The target is a serine aminopeptidase S33 domain-containing protein from the Bacteroidota/Chlorobiota group: MILLVSQHSLKMKFSEKYIILKNKNKIFIRSWLPEQKAKKCILIIHGLGEHSGRYEDFGLRLTKKKIGIYSFDLPGHGNSDGRKGHIQKFSEFIDATEQVLIHIRRNNLECQIVLFGHSLGGLIALNFLIDRESREIESAIISSPWIKLAIEVPKYLLNIQRVFKNLFPSFSLNNRINPQDLSKDRKIINEYINDKNVHDRISIKLYSEVVNSIQLVKEKSEKIKIRTLIYHGKNDRLISYHGSEEINKKINNSEINILNNVYHEPHNDIEKDLVFDKIYKFLEIK

The starting design is a 65-residue minibinder: MPFDPDDPDLPDGDPPEQLAAIEAEMERVRNSPDGDSPDGRKMYNALLKIYENVKKKYEERERRR

Modelled complex:
Amino acid sequence: MILLVSQHSLKMKFSEKYIILKNKNKIFIRSWLPEQKAKKCILIIHGLGEHSGRYEDFGLRLTKKKIGIYSFDLPGHGNSDGRKGHIQKFSEFIDATEQVLIHIRRNNLECQIVLFGHSLGGLIALNFLIDRESREIESAIISSPWIKLAIEVPKYLLNIQRVFKNLFPSFSLNNRINPQDLSKDRKIINEYINDKNVHDRISIKLYSEVVNSIQLVKEKSEKIKIRTLIYHGKNDRLISYHGSEEINKKINNSEINILNNVYHEPHNDIEKDLVFDKIYKFLEIK
Amino acid sequence: MPFDPDDPDLPDGDPPEQLAAIEAEMERVRNSPDGDSPDGRKMYNALLKIYENVKKKYEERERRR
Repeated sequence: MILLVSQHSLKMKFSEKYIILKNKNKIFIRSWLPEQKAKKCILIIHGLGEHSGRYEDFGLRLTKKKIGIYSFDLPGHGNSDGRKGHIQKFSEFIDATEQVLIHIRRNNLECQIVLFGHSLGGLIALNFLIDRESREIESAIISSPWIKLAIEVPKYLLNIQRVFKNLFPSFSLNNRINPQDLSKDRKIINEYINDKNVHDRISIKLYSEVVNSIQLVKEKSEKIKIRTLIYHGKNDRLISYHGSEEINKKINNSEINILNNVYHEPHNDIEKDLVFDKIYKFLEIK
Repeated sequence: MPFDPDDPDLPDGDPPEQLAAIEAEMERVRNSPDGDSPDGRKMYNALLKIYENVKKKYEERERRR
């Protein structure tokens, strides 16, 4: 007996499309929507090197709870325009996020919007909430935000970055994301390694902009007034959870979960069911 | 660590001009007052690795033409 009846009972609307930004760049958008109009939608901002397609399980889980999921491929990622792993200004991420939000609003006039960011996307979400008036964002979920690297960059490499950032801003190096550090789930590791839409680049300019954006977040996160959930794997070898603890202290309306035995991608680790339970509780879903 | 000098990509622009700019920075580091310090030697060696890898990728691209 085939699962066609199960498929019908799990019915949801999946969509892939491009939008054209004001700067003429194409941005690739994925959505997972419940059959009935959702009262709440999450916009997912992905991390460095990955893309919106890696959030399919997130989409399937949340649509079962009648929550709509939107995500997009950042500039320089996945099917979106831009040199892989490169941006000229961090505001390009912020502007793309804003224009995707406008697109979501046009399709969901009364839906409450939750902003979700993972890793680089966590840093982008925090910067967005500081820089733009976000009265239309109900709450935020920040996953393993890029605030503090787990391993310090040697001084001589920082000197190379400083010299090259003005001479060769698009010059890119390996981003050193070891797939083994993402999750303990071998299936997730293998899918990452074999994913043609994943890249392993980081430009000198992108790193420089990240450093500046981290400083802004450290200085101004108290401006974030909306409810904020922060979670981070305690065993994250890419991004230190101590950065998340620092930001949690600055955001007045936040709660933090440091997840024992969890690596860089809590939503993809073997503990992911516990992570989704925390998300459901934060969103007040039964 | 976000940087790996052993795996650079070809940057935008002209590879011969970029290789020349990397060589100029290597020369500046060698001639600096701190060129023989541990940090100066590490910086020089990292620049050399970047140079060699960019040159190798450029030469491979030219062979496929």

The site on the target includes a largely hydrophobic helical stretch from Lys155 to Phe164, a loop bearing Phe168 and Phe171, and a strand from Ser172 to Asn174, with Arg83, Arg176 and Arg201 nearby. The binder meets it with an extended N-terminal segment and two helices. All structures and outcomes here are computed, and none comes from an assay. Each mutant is built on the best design so far, called the template. Substitutions are always in the binder, and the residues they touch are the target's.

We begin with Gln18Phe, in the first helix, where glutamine rests against the target's Phe168. With this substitution, the template is predicted to be outperformed by a wide margin. The new ring touches both Phe168 and Phe171, probably forming an aromatic cluster that suits this greasy loop better than a polar amide does. The mutant becomes the template.

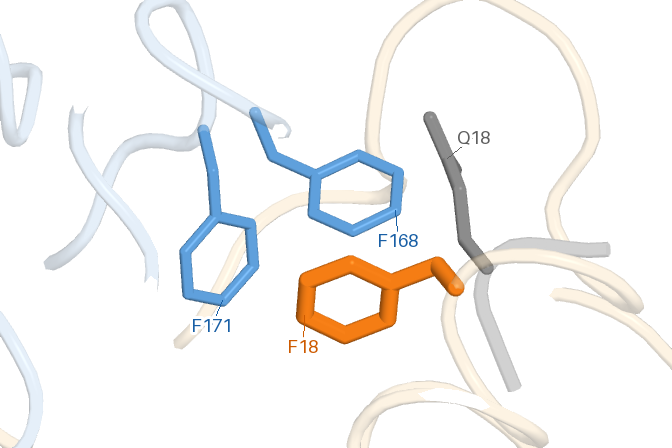
Gln18Phe beside Phe168 and Phe171, with the old side chain gray, the new one orange and target residues blue. Here and below, any dashes link polar atoms that lie close in one sampled model; the text counts only contacts that most of the models share.

Pro11Leu changes a loop proline that only grazes Phe171. Computed binding comes out far weaker than for the template. The mutant cannot be placed reliably on the target, so contacts offer no explanation, though proline's rigidity may help shape the loop.

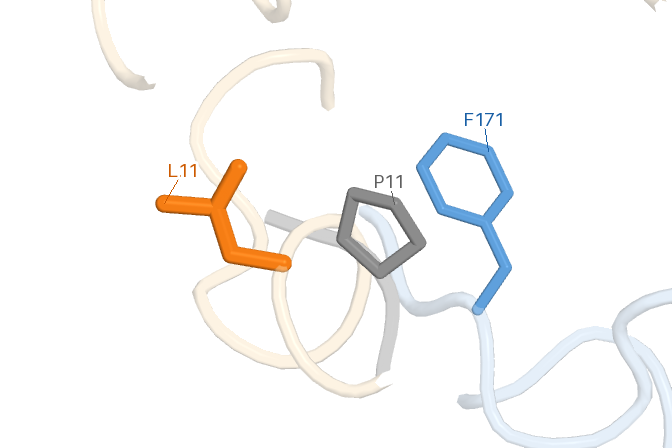
Pro11Leu near Phe171, with the mutant laid onto the earlier pose.

Asp9Gly removes a side chain from the binder's short strand, where aspartate pairs its backbone with Ser172 and forms a salt bridge with Arg201. This mutant is expected to bind about as well as the template, which stays. The backbone hydrogen bond survives, suggesting that the salt bridge is dispensable.

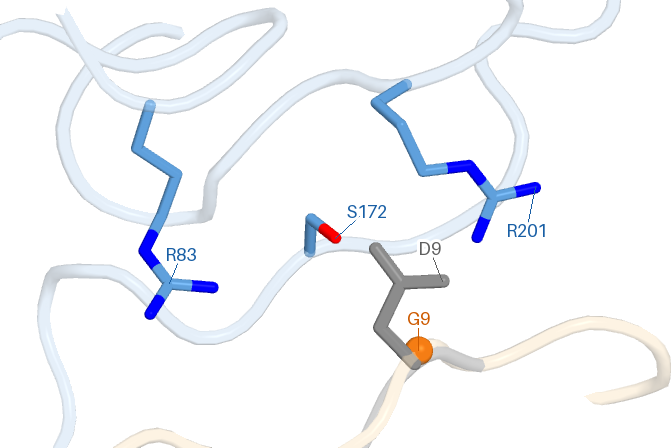
Asp9Gly with Arg83, Ser172 and Arg201.

Asp4Leu replaces a loop residue that touches Asn174 and pairs its charge with Arg176. In the modelled complex, the mutant binds about as favorably as the template and is not kept. Leucine still touches Arg176, while the binder's Asp6 takes over the salt bridge, which may offset the loss.

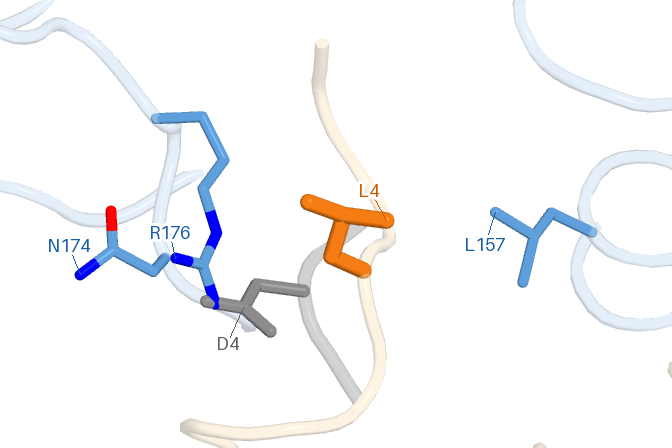
Asp4Leu with Leu157, Asn174 and Arg176.

Asp9Leu returns to the aspartate facing Ser172 and Arg201. It is predicted to make the binder far inferior to the template. Leucine keeps the backbone bond and touches both residues, without the salt bridge. Since glycine is tolerated, the likelier problem is hydrophobic bulk in polar surroundings.

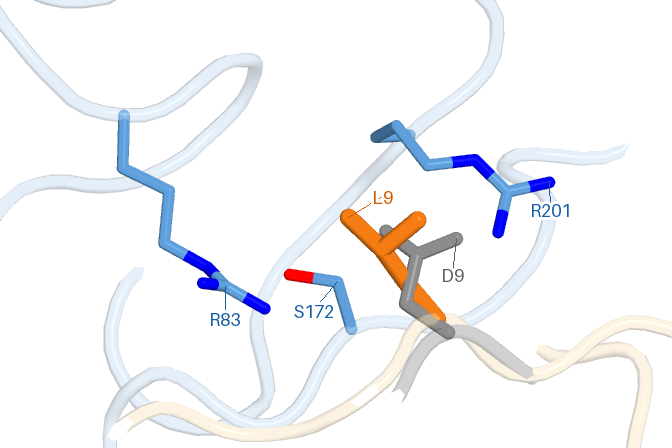
Asp9Leu with Arg83, Ser172 and Arg201.

Phe18Met swaps the ring lying against Phe168 and Phe171 for a flexible chain. The prediction leaves the template as the better binder. Methionine reaches the same partners, so the difference may lie in how well a flat, rigid ring fits against them.

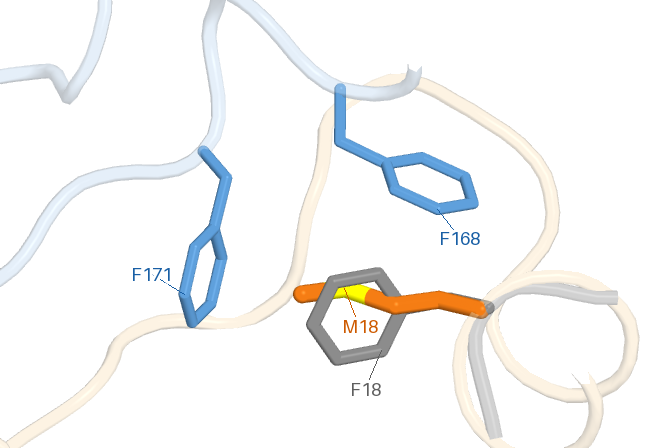
Phe18Met with Phe168 and Phe171.

Pro5Phe enlarges a loop residue that sits on Leu157. Modelled binding comes out weaker than for the template. Phenylalanine also reaches Ile160 and Leu173, but the binder's first three residues each lose a partner. The large ring may gain its contacts at its neighbors' expense.

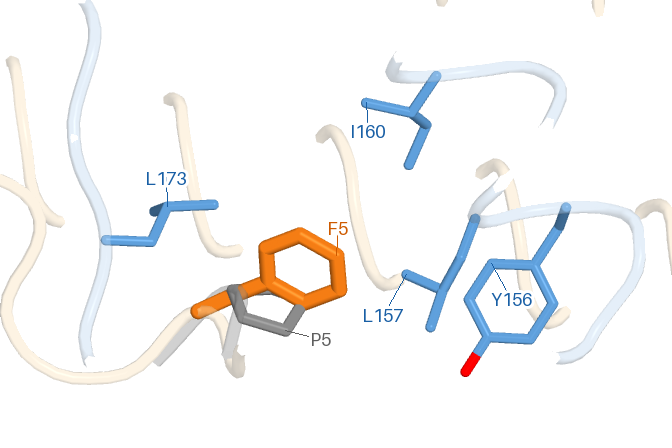
Pro5Phe with Tyr156, Leu157, Ile160 and Leu173.

Met43Tyr lies in the second helix, where methionine contacts Tyr156, Asn159 and Ile160. This mutant is predicted to bind more avidly than the template. Tyrosine keeps the same partners, and its broad ring with a polar tip plausibly suits this partly polar surface better. The mutant becomes the template.

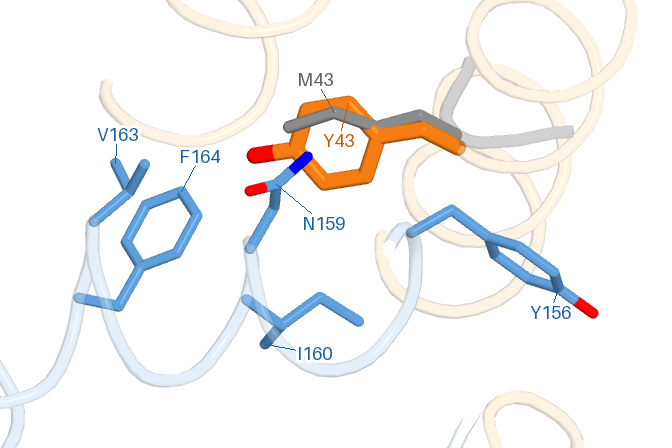
Met43Tyr with Tyr156, Asn159, Ile160, Val163 and Phe164.

Pro38Glu alters a second-helix residue with no lasting hold on the target. In the modelled complex, the mutant binds about as favorably as the template, which stays. Glutamate finds no steady partner either, which probably explains the lack of effect.

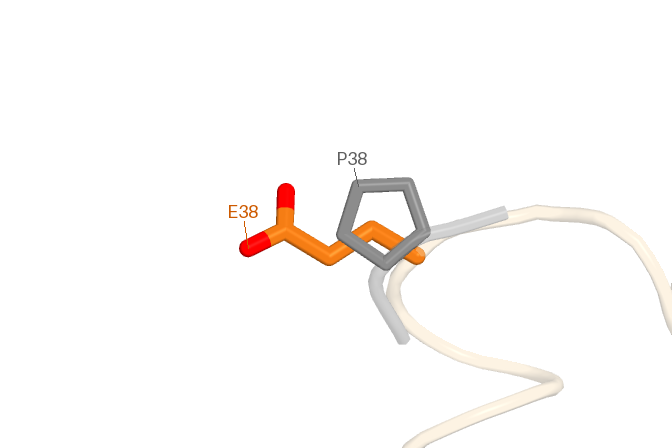
Pro38Glu, with no target residue close enough to draw.

Phe3Trp, Asp12Trp, Ile22Trp and Leu47Met come together. Phe3 touches the target's Gln161, Leu173, Ile204 and Tyr207, and its backbone bonds to Asn174. Asp12 forms a salt bridge with Arg83 and a hydrogen bond with Ser170, while Ile22 and Leu47 lie against Phe164. The set is predicted to make the binder far inferior to the template. The binder shifts position, Trp3 has no stable contact, and Trp12 touches Arg83 without either polar bond. Trp22 and Met47 both reach Ile160 as well as Phe164. The added bulk may be too much, but no single substitution can be blamed.

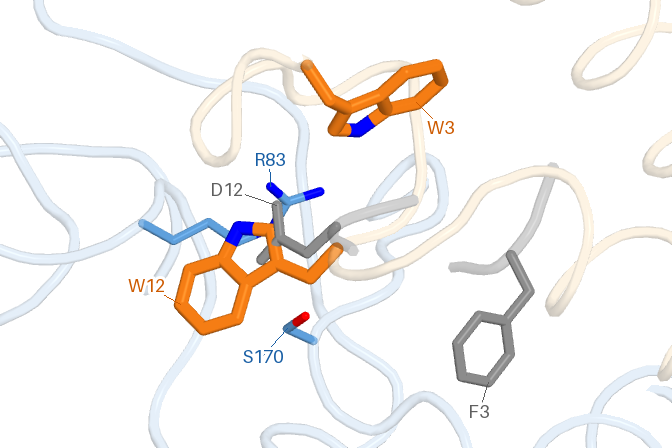
Phe3Trp and Asp12Trp with Arg83 and Ser170, the old binder laid onto the new pose.

Leu10Gly strips a loop side chain that just brushes Arg83. The template is expected to remain the better binder. Glycine's backbone bonds to Arg83, but the binder's Pro8 loses contact with Leu173, and Asp9 loses its salt bridge with Arg83. Extra flexibility may unsettle the adjoining strand.

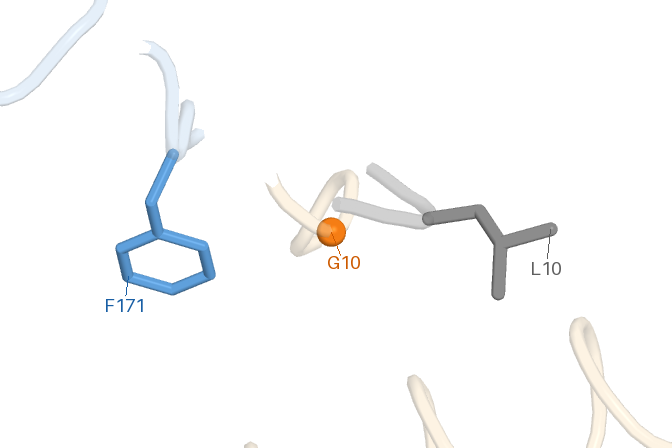
Leu10Gly near Phe171.

Asp9Tyr replaces the aspartate that, in this template, pairs with Ser172 and bridges to both Arg83 and Arg201. Computed binding comes out weaker. Tyrosine keeps the backbone pairing, touches Leu173 and hydrogen-bonds to Asp200, but the salt bridges go, as do backbone bonds from the binder's Phe3 and Asp7. As with leucine, bulk seems unwelcome here.

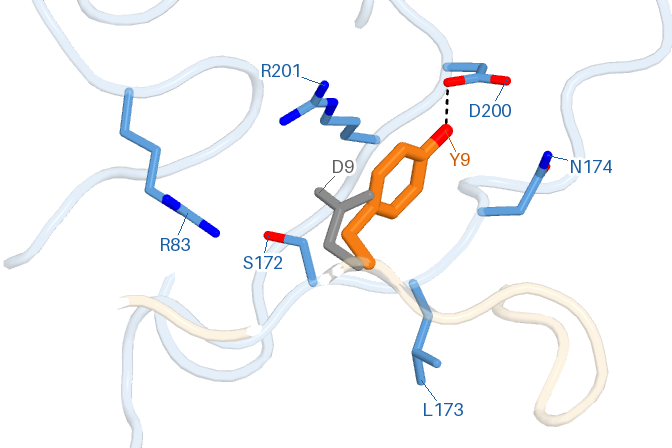
Asp9Tyr with Arg83, Ser172, Leu173, Asn174, Asp200 and Arg201.

Lys42Glu reverses the charge of a second-helix residue lying against Tyr156. This mutant is predicted to bind less avidly than the template. Glutamate still touches Tyr156, and contacts at the binder's N-terminus rearrange, but neither observation clearly explains the decline.

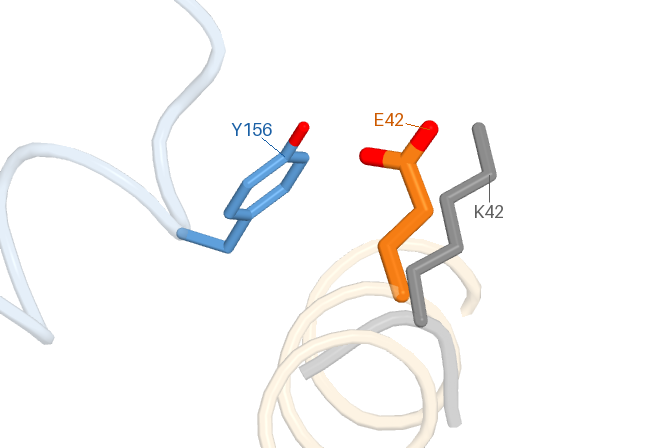
Lys42Glu beside Tyr156.

Asp12Thr neutralizes the loop residue that engages Arg83 and Ser170. In the modelled complex, the mutant binds less favorably than the template. Threonine keeps the hydrogen bond to Ser170 and still touches Arg83, so the missing salt bridge is a likely cause.

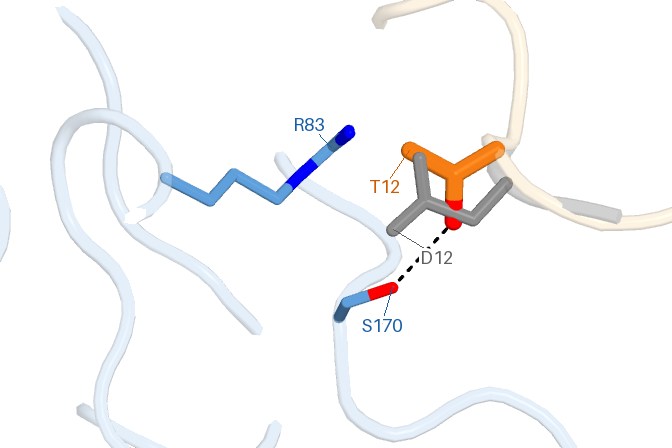
Asp12Thr with Arg83 and Ser170.

Pro5Leu, Pro8Ile, Ser32Ala and Ile50Leu come together. Pro5 sits on Leu157, Pro8 on Phe171 and Leu173, and Ile50 on Ile160, Phe171 and Leu173, while Ser32 has no steady partner. The set is predicted to make the binder superior to the template. Leu5 adds Ile160, Ile8 keeps proline's partners, Leu50 gives up Leu173, and Ala32 stays out of contact. Branched aliphatic side chains may fill this hydrophobic patch more snugly, though the credit cannot be divided among them. All four are carried forward.

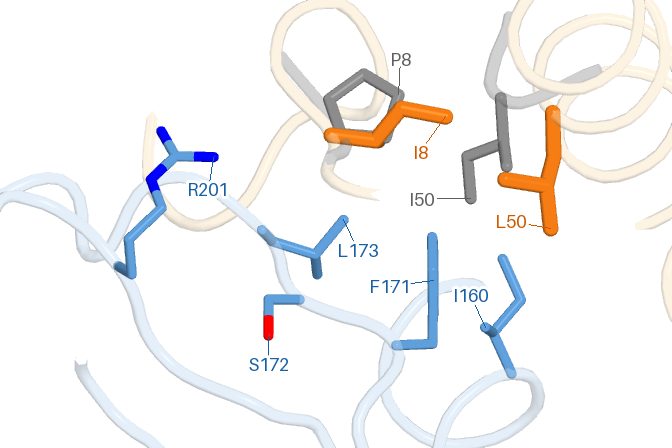
Pro8Ile and Ile50Leu with Ile160, Phe171, Ser172, Leu173 and Arg201.

The best design overall carries Pro5Leu, Pro8Ile, Gln18Phe, Ser32Ala, Met43Tyr and Ile50Leu. It has a confidently modelled interface and is predicted to bind far better than the starting design: MPFDLDDIDLPDGDPPEFLAAIEAEMERVRNAPDGDSPDGRKYYNALLKLYENVKKKYEERERRR

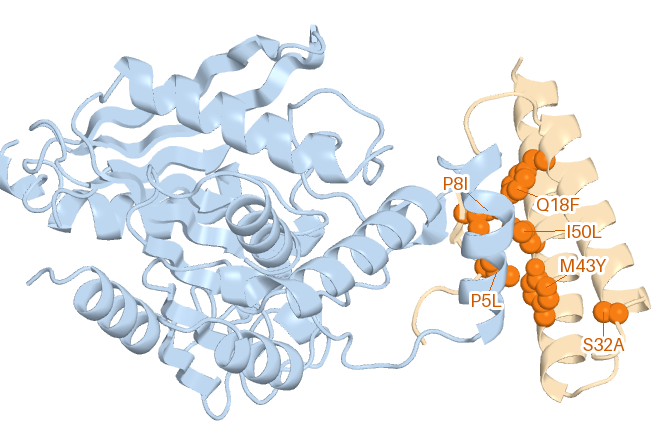
The final complex, with the target pale blue, the binder pale orange and the side chains that differ from the start as orange spheres.

For this target, the predictions favor a hydrophobic center with a polar edge. The clearest preferences are aromatic: phenylalanine at binder position 18, against the target's Phe168 and Phe171, and tyrosine at 43, against Tyr156 and Asn159. Aliphatic residues at binder positions 5, 8 and 50 cover the target's Leu157, Ile160, Phe171 and Leu173, although the evidence supports them only as a group. Ile22 and Leu47 complete the cover over the target's Phe164.

Along the edge, the favored design pairs the backbone of its residues 7 and 9 with the target's Asn174 and Ser172, and keeps a negative charge at 12 for Arg83. Position 9 does best with aspartate or glycine, while 4 and 38 tolerate the changes tried. The predictions argue for keeping the binder's Leu10, Pro11 and Lys42, and against a bulky residue at 9, phenylalanine at 5, or several tryptophans introduced at once.